# Side-chain changes in a nanobody designed against a DUF4325 domain-containing protein

The target is a bacterial DUF4325 domain-containing protein: MKEIKIIIFEHIGSSAAVSTDDGELLFERVIKALENDVRVILDFNNIELITSTFLNAAIGQLYSKYDSPFLRNHLKVNNLSNEDLNLLKKVVDRAKDYFKDKERMEKNISKVLDDE

The starting nanobody, numbered sequentially along its chain, is: QVQLQESGGGLVQAGGSLRLSCAASGSIFRINLAGWYRQAPGKQRELVAAISSDGTTDYANSVKGRFTISRDNAANTVYLQMNSLKPEDTAVYYCNVFALTGDGGLGGYWGQGTQVTVSS

In silico complex, binder last:
Amino acid sequence: MKEIKIIIFEHIGSSAAVSTDDGELLFERVIKALENDVRVILDFNNIELITSTFLNAAIGQLYSKYDSPFLRNHLKVNNLSNEDLNLLKKVVDRAKDYFKDKERMEKNISKVLDDE
Amino acid sequence: QVQLQESGGGLVQAGGSLRLSCAASGSIFRINLAGWYRQAPGKQRELVAAISSDGTTDYANSVKGRFTISRDNAANTVYLQMNSLKPEDTAVYYCNVFALTGDGGLGGYWGQGTQVTVSS
């Protein structure tokens, strides 16, 4: 599988990953790679501040297009503190919760006959 | 913060057409996924049509070829064109979006619903 490394500091031009606009800029680059079945490594080296605002835009939105197994295999992060990894986990879990609820509603009608 | 307003429902004869609109208000950066759901009395809410931010659509088999979902990103509005309506299409139709707000919130929002009644 092809693989690329995105250095966040270089891509957004700042040590502060805090804005929706910068998150969207990263999201657009990540989507382009994932559409071509390319694994993405996000490198947070030299990033001094990260917010849920940024992570929602950059990473949370990916769950609208890709499921968790795909993203686990195609998206890796490097150089995050434990605090920032916990923040990322919260962002990801919230995005996943929406799609769990949507998936349940879509399956309820088709499963009535099989009782599986 | 985000509010959805459906419109365009009503009473129509079988074979007729209606166009539903769902206008999203509030500070919206991107609607990642939008959909129309419907619920008939005594039944669970079901997906009718969905459209993603790249324009990819998905339809329930019962409406394929008759219904068309579309979106106007500049107006933050989602549409459902319903043609060749049948009595079994009678339901309350709900708009749903998964959206990124300008202040960086990400989540799902539901409208209050609009009634569609198709008479014989």

All structures here, and all verdicts on whether binding strengthens, weakens or holds, come from computation rather than measurement.

## Asn32→Val and Leu33→Tyr

Swapping CDR1's Asn32→Val and Leu33→Tyr lowers predicted affinity sharply. In the starting design, Asn32 hydrogen-bonds to target Gln61 and touches Ser64, while Leu33 lies against target Lys102. Valine cannot make that bond and tyrosine needs more room, but the variant has no reliable pose to show which matters.

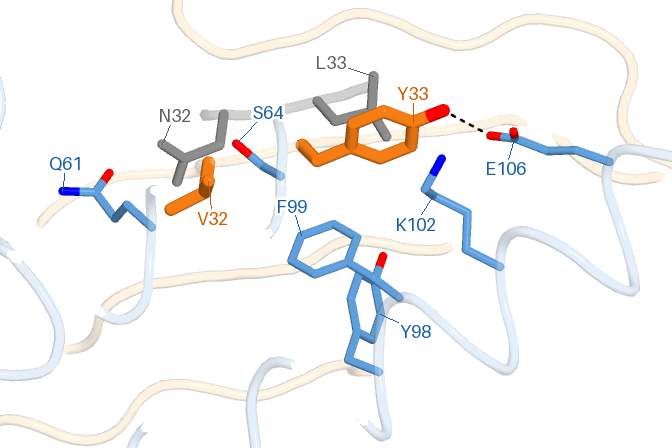
Leu33→Tyr and Asn32→Val near target Gln61, Ser64 and Lys102, with old side chains gray, new ones orange and target residues blue. Throughout, dashed lines are the polar contacts of just the one model drawn; a bond that most other predictions lack is treated as absent in the text.

## Asn32→Asp and Gly104→Asp

With Asn32→Asp in CDR1 and Gly104→Asp in CDR3, predicted affinity falls steeply. Gly104's backbone hydrogen-bonds to target Thr20 and Asn56, so this snug spot, like the one beside target Gln61, may resist a charge. No dependable pose emerges, and the starting sequence remains the working design.

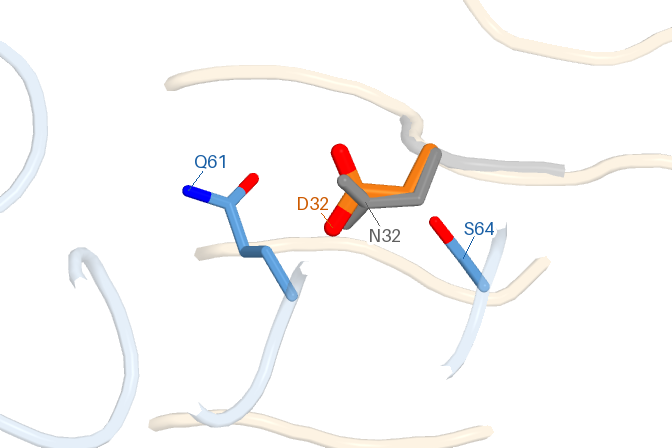
Asn32→Asp beside target Gln61 and Ser64, with the variant laid onto the earlier pose.

## Leu33→Ile and Asp54→Phe

Predicted affinity rises with Leu33→Ile in CDR1 and Asp54→Phe in CDR2, and both enter the working design. Residue 33 moves from target Lys102 to Ser64 and Phe99. Residue 54 gives up a salt bridge to target Lys65 and instead rests against Phe27, Ile31 and that same lysine. Covering this nonpolar patch may outweigh the ion pair, although neither swap is tested alone.

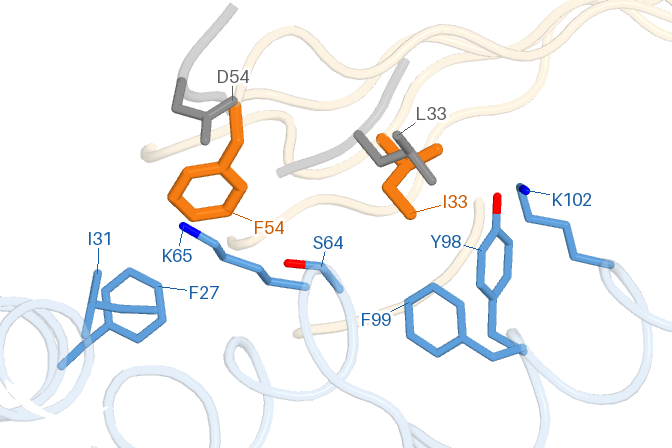
Asp54→Phe and Leu33→Ile among target Phe27, Ile31, Ser64, Lys65 and Phe99.

## Arg30→Gly

The single CDR1 swap Arg30→Gly causes a large fall in predicted affinity. Arginine forms a salt bridge with target Glu24 and a hydrogen bond with Gln61. Glycine offers neither and may loosen the loop, which plausibly explains why no credible pose remains. Arg30 stays.

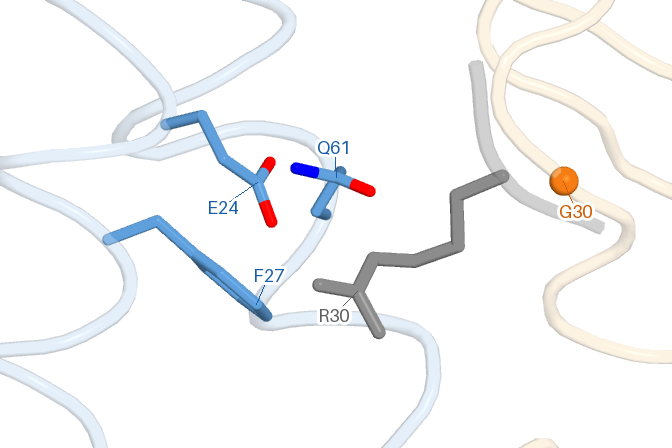
Arg30→Gly near target Glu24, Phe27 and Gln61, with the variant laid onto the earlier pose.

## Asn32→Leu and Gly108→Met

Pairing Asn32→Leu in CDR1 with Gly108→Met in CDR3 sends predicted affinity far down, and the pair is dropped. Leucine cannot keep the hydrogen bond to target Gln61, and methionine adds bulk where glycine only grazes target Tyr98. Without a trustworthy pose, the loss cannot be assigned to either.

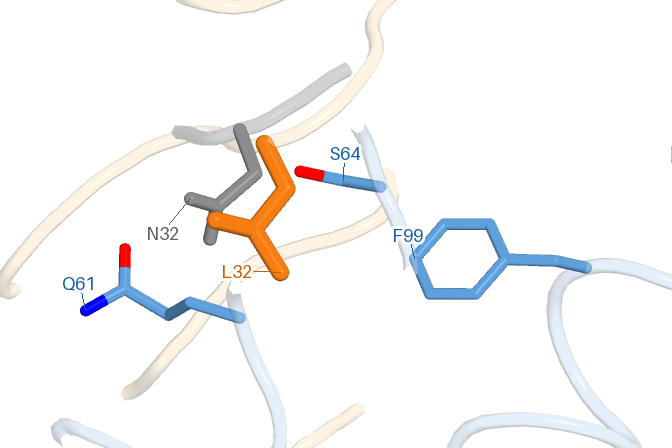
Asn32→Leu beside target Gln61, Ser64 and Phe99.

## Asn32→Leu, Ile33→Leu and Phe98→Val

Combining Asn32→Leu and Ile33→Leu in CDR1 with Phe98→Val in CDR3 raises predicted affinity, and this becomes the working design. Leu32 trades the hydrogen bond for close contact with target Gln61 and Phe99, while Leu33 spans target Phe99 and Lys102. The smaller Val98 keeps target Tyr98 and Phe99 but releases Ser64 and Ala95, perhaps making room for Leu32.

The pose also shifts. Framework Tyr37 gains a hydrogen bond to target Asp101, and binder Leu47 moves from target Glu106 to Asp101 and Met105. Binder Asn96 loses its hydrogen bond to target Tyr98, and binder Leu100 leaves target Thr20. The credit belongs to the combination.

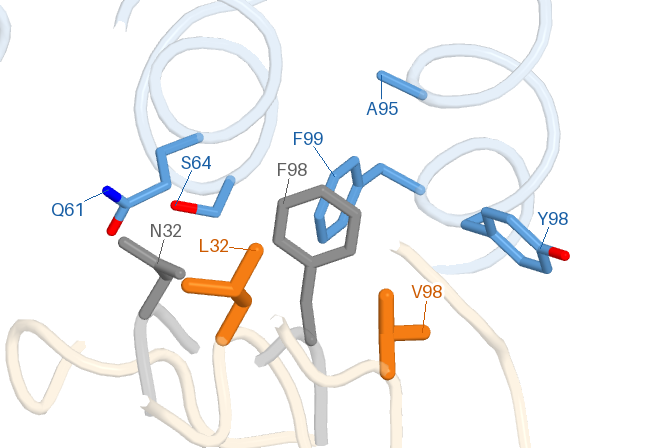
Phe98→Val and Asn32→Leu among target Gln61, Ser64, Ala95, Tyr98 and Phe99.

## Leu32→Ser, Phe54→Val and Leu106→Thr

Predicted affinity falls heavily after Leu32→Ser, Phe54→Val and CDR3's Leu106→Thr, so none is kept. Leu106 sits against target Asn56 and Ala95, its backbone hydrogen-bonded to Arg94. All three swaps shrink nonpolar contact residues, probably leaving too little buried surface, though the pose is too uncertain to tell.

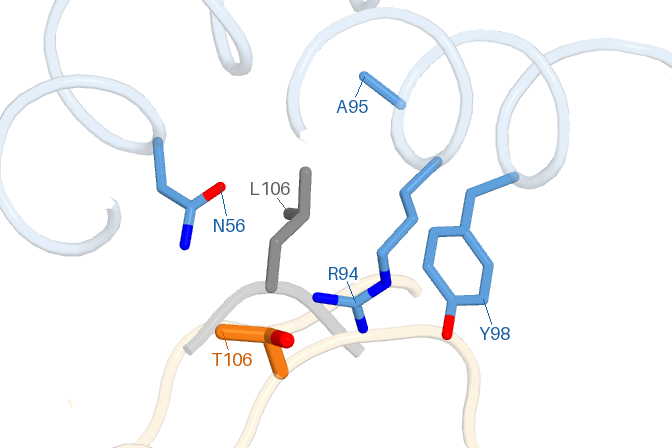
Leu106→Thr near target Asn56, Arg94, Ala95 and Tyr98, with the variant laid onto the earlier pose.

## Tyr59→Val

Tyr59→Val in CDR2 leaves predicted affinity essentially unchanged. Tyrosine only brushes target Met105 and Ile109, and valine still brushes Met105, suggesting that this edge position contributes little. The working design keeps tyrosine.

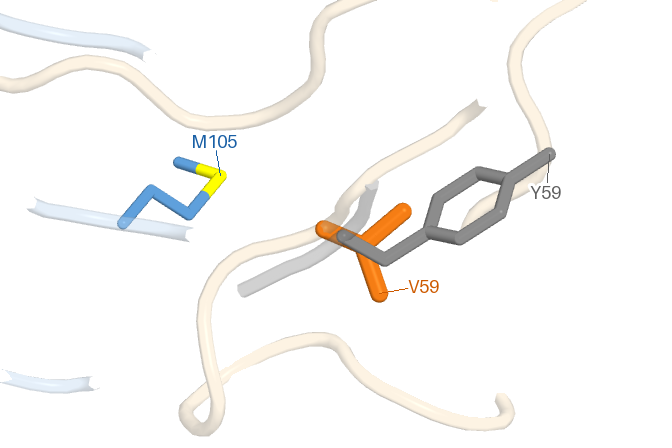
Tyr59→Val beside target Met105.

## Gly104→Asn

On its own, Gly104→Asn brings a steep fall in predicted affinity and is set aside. The glycine's backbone hydrogen bond to target Asn56 disappears, and asparagine makes only faint contact with Thr53 and Asn56. A side chain here probably obstructs the loop's close approach, consistent with the earlier aspartate variant.

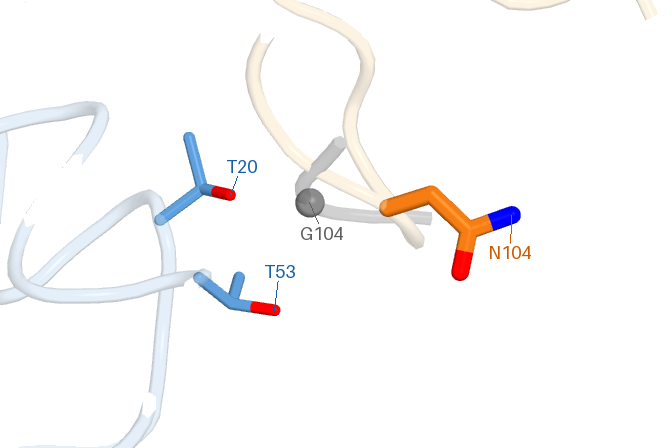
Gly104→Asn near target Thr20 and Thr53.

## Phe29→Gln, Ser52→Gln and Phe54→Glu

Together, Phe29→Gln in CDR1 and Ser52→Gln and Phe54→Glu in CDR2 greatly lower predicted affinity. Residue 29's firm contact with target Thr20 and Glu24 fades. Gln52 presses against target Lys102, which serine scarcely reaches, and binder Asp58 loses its salt bridge to that lysine. Glu54 pairs with target Lys65 but leaves Phe27. The new polar contacts apparently cannot replace those lost, and the working design stands.

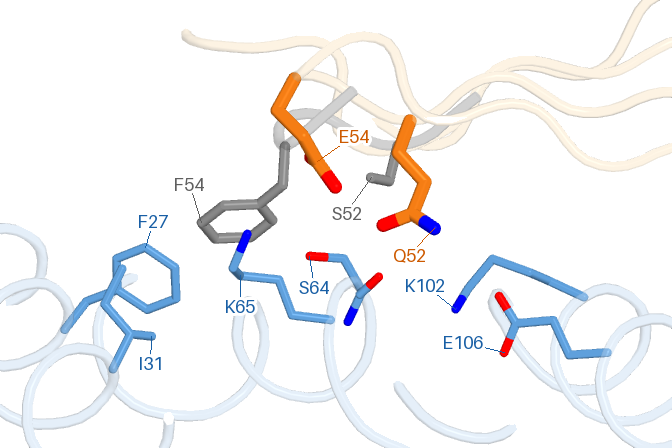
Phe54→Glu and Ser52→Gln near target Phe27, Lys65 and Lys102.

## Gly108→Phe

Predicted affinity falls markedly with Gly108→Phe, which is not retained. The new ring lies against target Tyr98, which glycine hardly touches, and binder Leu106 also reaches that tyrosine. These added contacts do not explain the loss.

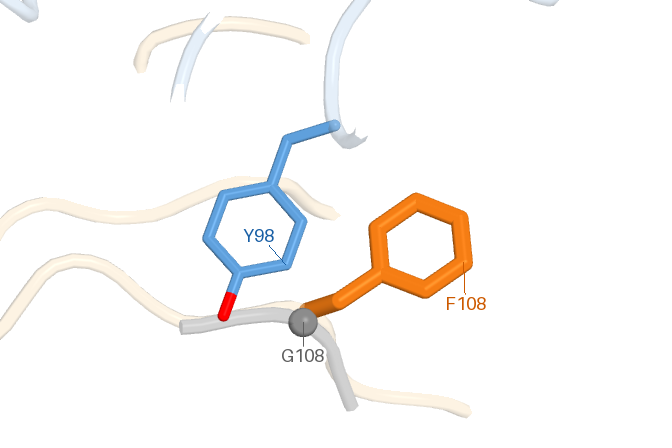
Gly108→Phe beside target Tyr98.

## Phe54→Thr, Leu100→Phe and Leu106→Ile

A large fall in predicted affinity follows Phe54→Thr with CDR3's Leu100→Phe and Leu106→Ile, and all are discarded. Leu100 nestles against target Asn56, Ala57 and Gln61, where a ring may not fit. Threonine offers target Phe27 less surface, and isoleucine branches closer to the backbone than leucine. No reliable pose distinguishes these possibilities.

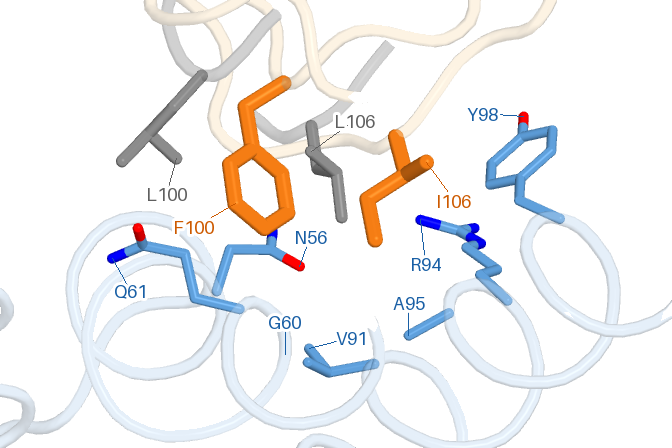
Leu106→Ile and Leu100→Phe near target Asn56, Gln61, Arg94 and Ala95.

## Leu32→Phe and Leu100→Asp

Introducing Leu32→Phe and Leu100→Asp makes predicted affinity fall sharply, so both leucines stay. Each normally touches target Gln61. The ring could crowd the space beside target Phe99, and aspartate could bury a charge near Ala57, but the pose is unresolved.

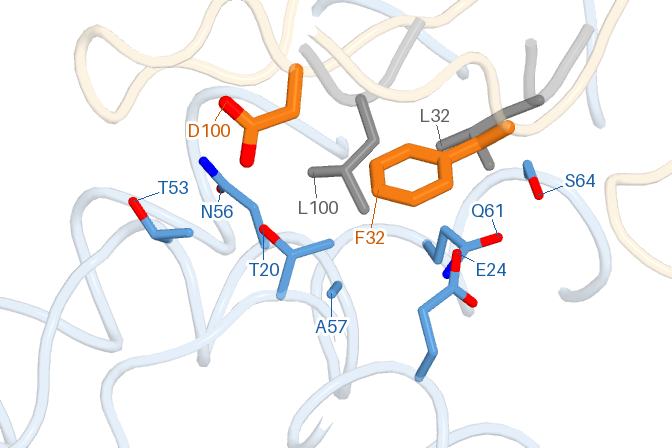
Leu32→Phe and Leu100→Asp near target Asn56, Ala57 and Gln61.

## Leu33→Glu and Val98→Ile

With Leu33→Glu and Val98→Ile, predicted affinity falls well below the working design's. Glu33 keeps target Phe99 but loses Lys102 despite their opposite charges, while Ile98 touches the same aromatic pair as valine. Binder Phe54 leaves target Phe27 and binder Leu47 leaves target Asp101, although new contacts form elsewhere. Charge beside a ring or extra bulk at 98 may be responsible; neither swap is kept.

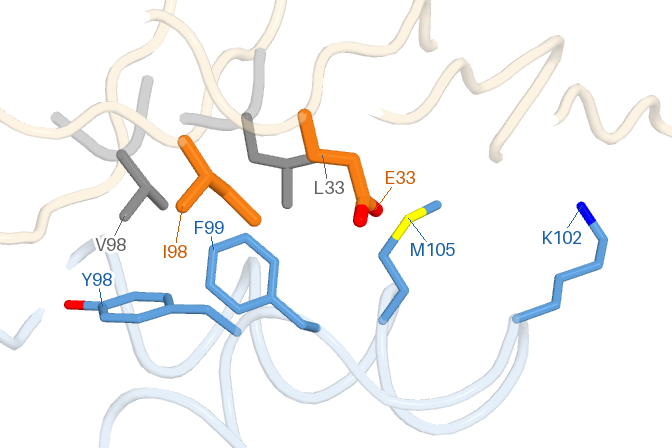
Leu33→Glu and Val98→Ile near target Tyr98, Phe99 and Lys102.

## Gly108→Met

Made alone, Gly108→Met raises predicted affinity and joins the working design. Methionine settles against target Tyr98, as does binder Leu106, which gives up its backbone hydrogen bond to target Arg94. Phenylalanine reaches the same tyrosine yet fares badly, so methionine's slimmer, flexible chain may simply fit better. Its earlier failure alongside Asn32→Leu suggests a dependence on the surrounding residues.

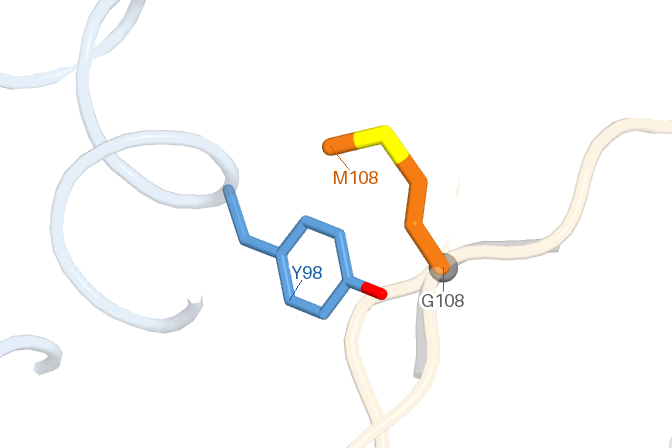
Gly108→Met beside target Tyr98.

## Val98→Phe

Restoring the original residue through Val98→Phe produces a severe fall in predicted affinity. Valine's contacts with target Tyr98 and Phe99 give way to no dependable pose, so Val98 stays. The starting design accommodates this ring, but both variants combining it with Leu32 and Met108 fare poorly. Crowding is a reasonable inference, perhaps with Leu32, which also reaches target Phe99.

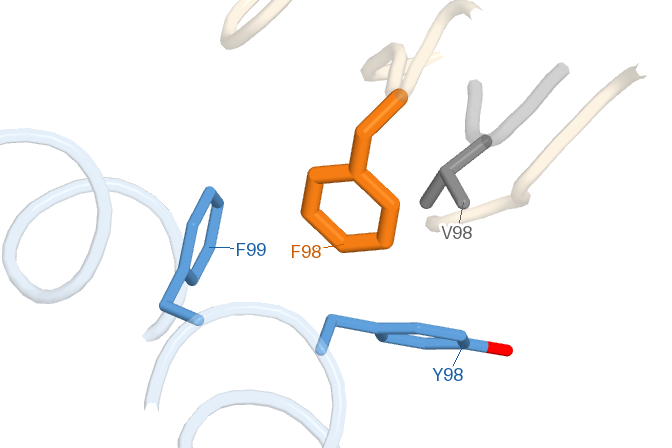
Val98→Phe beside target Tyr98 and Phe99.

## The resulting design

The best design overall carries Asn32→Leu, Asp54→Phe, Phe98→Val and Gly108→Met. Its predicted affinity is far above the start's, and its interface is modelled with confidence.

Its sequence is: QVQLQESGGGLVQAGGSLRLSCAASGSIFRILLAGWYRQAPGKQRELVAAISSFGTTDYANSVKGRFTISRDNAANTVYLQMNSLKPEDTAVYYCNVVALTGDGGLGMYWGQGTQVTVSS

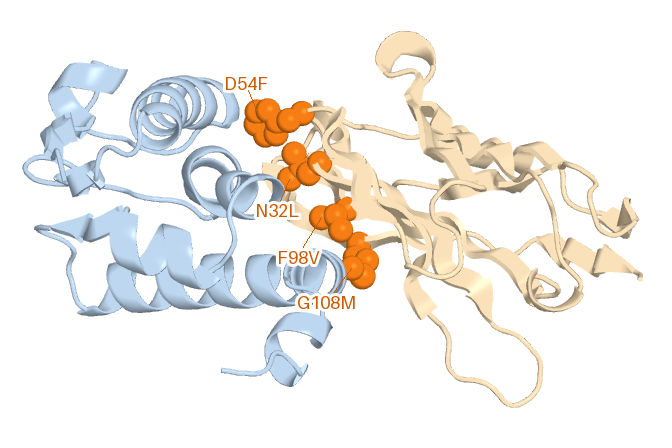
The final complex, with the target pale blue, the binder pale orange and side chains that differ from the start as orange spheres.

## What the target asks of a binder

The predictions favor nonpolar side chains of well-matched size around target Tyr98 and Phe99: binder Leu32, Leu33, Val98, Leu106 and flexible Met108. Binder Phe54 covers target Phe27, Phe29 rests on target Thr20 and Glu24, and Leu100 lies by target Ala57, though these choices are tested only in combinations.

Among polar contacts, single swaps support binder Arg30, paired with target Glu24 and Gln61, and Gly104, whose backbone bonds to target Asn56. Binder Tyr37 and Asp58 add untested links to target Asp101 and Lys102, respectively.

The predictions disfavor removing Arg30's side chain, adding one at 104, and placing phenylalanine at 108, or at 98 alongside Leu32 and Met108. Combinations that make the nonpolar contact residues polar or charged also fare poorly. Fit with neighboring side chains appears to matter more than simply adding contacts.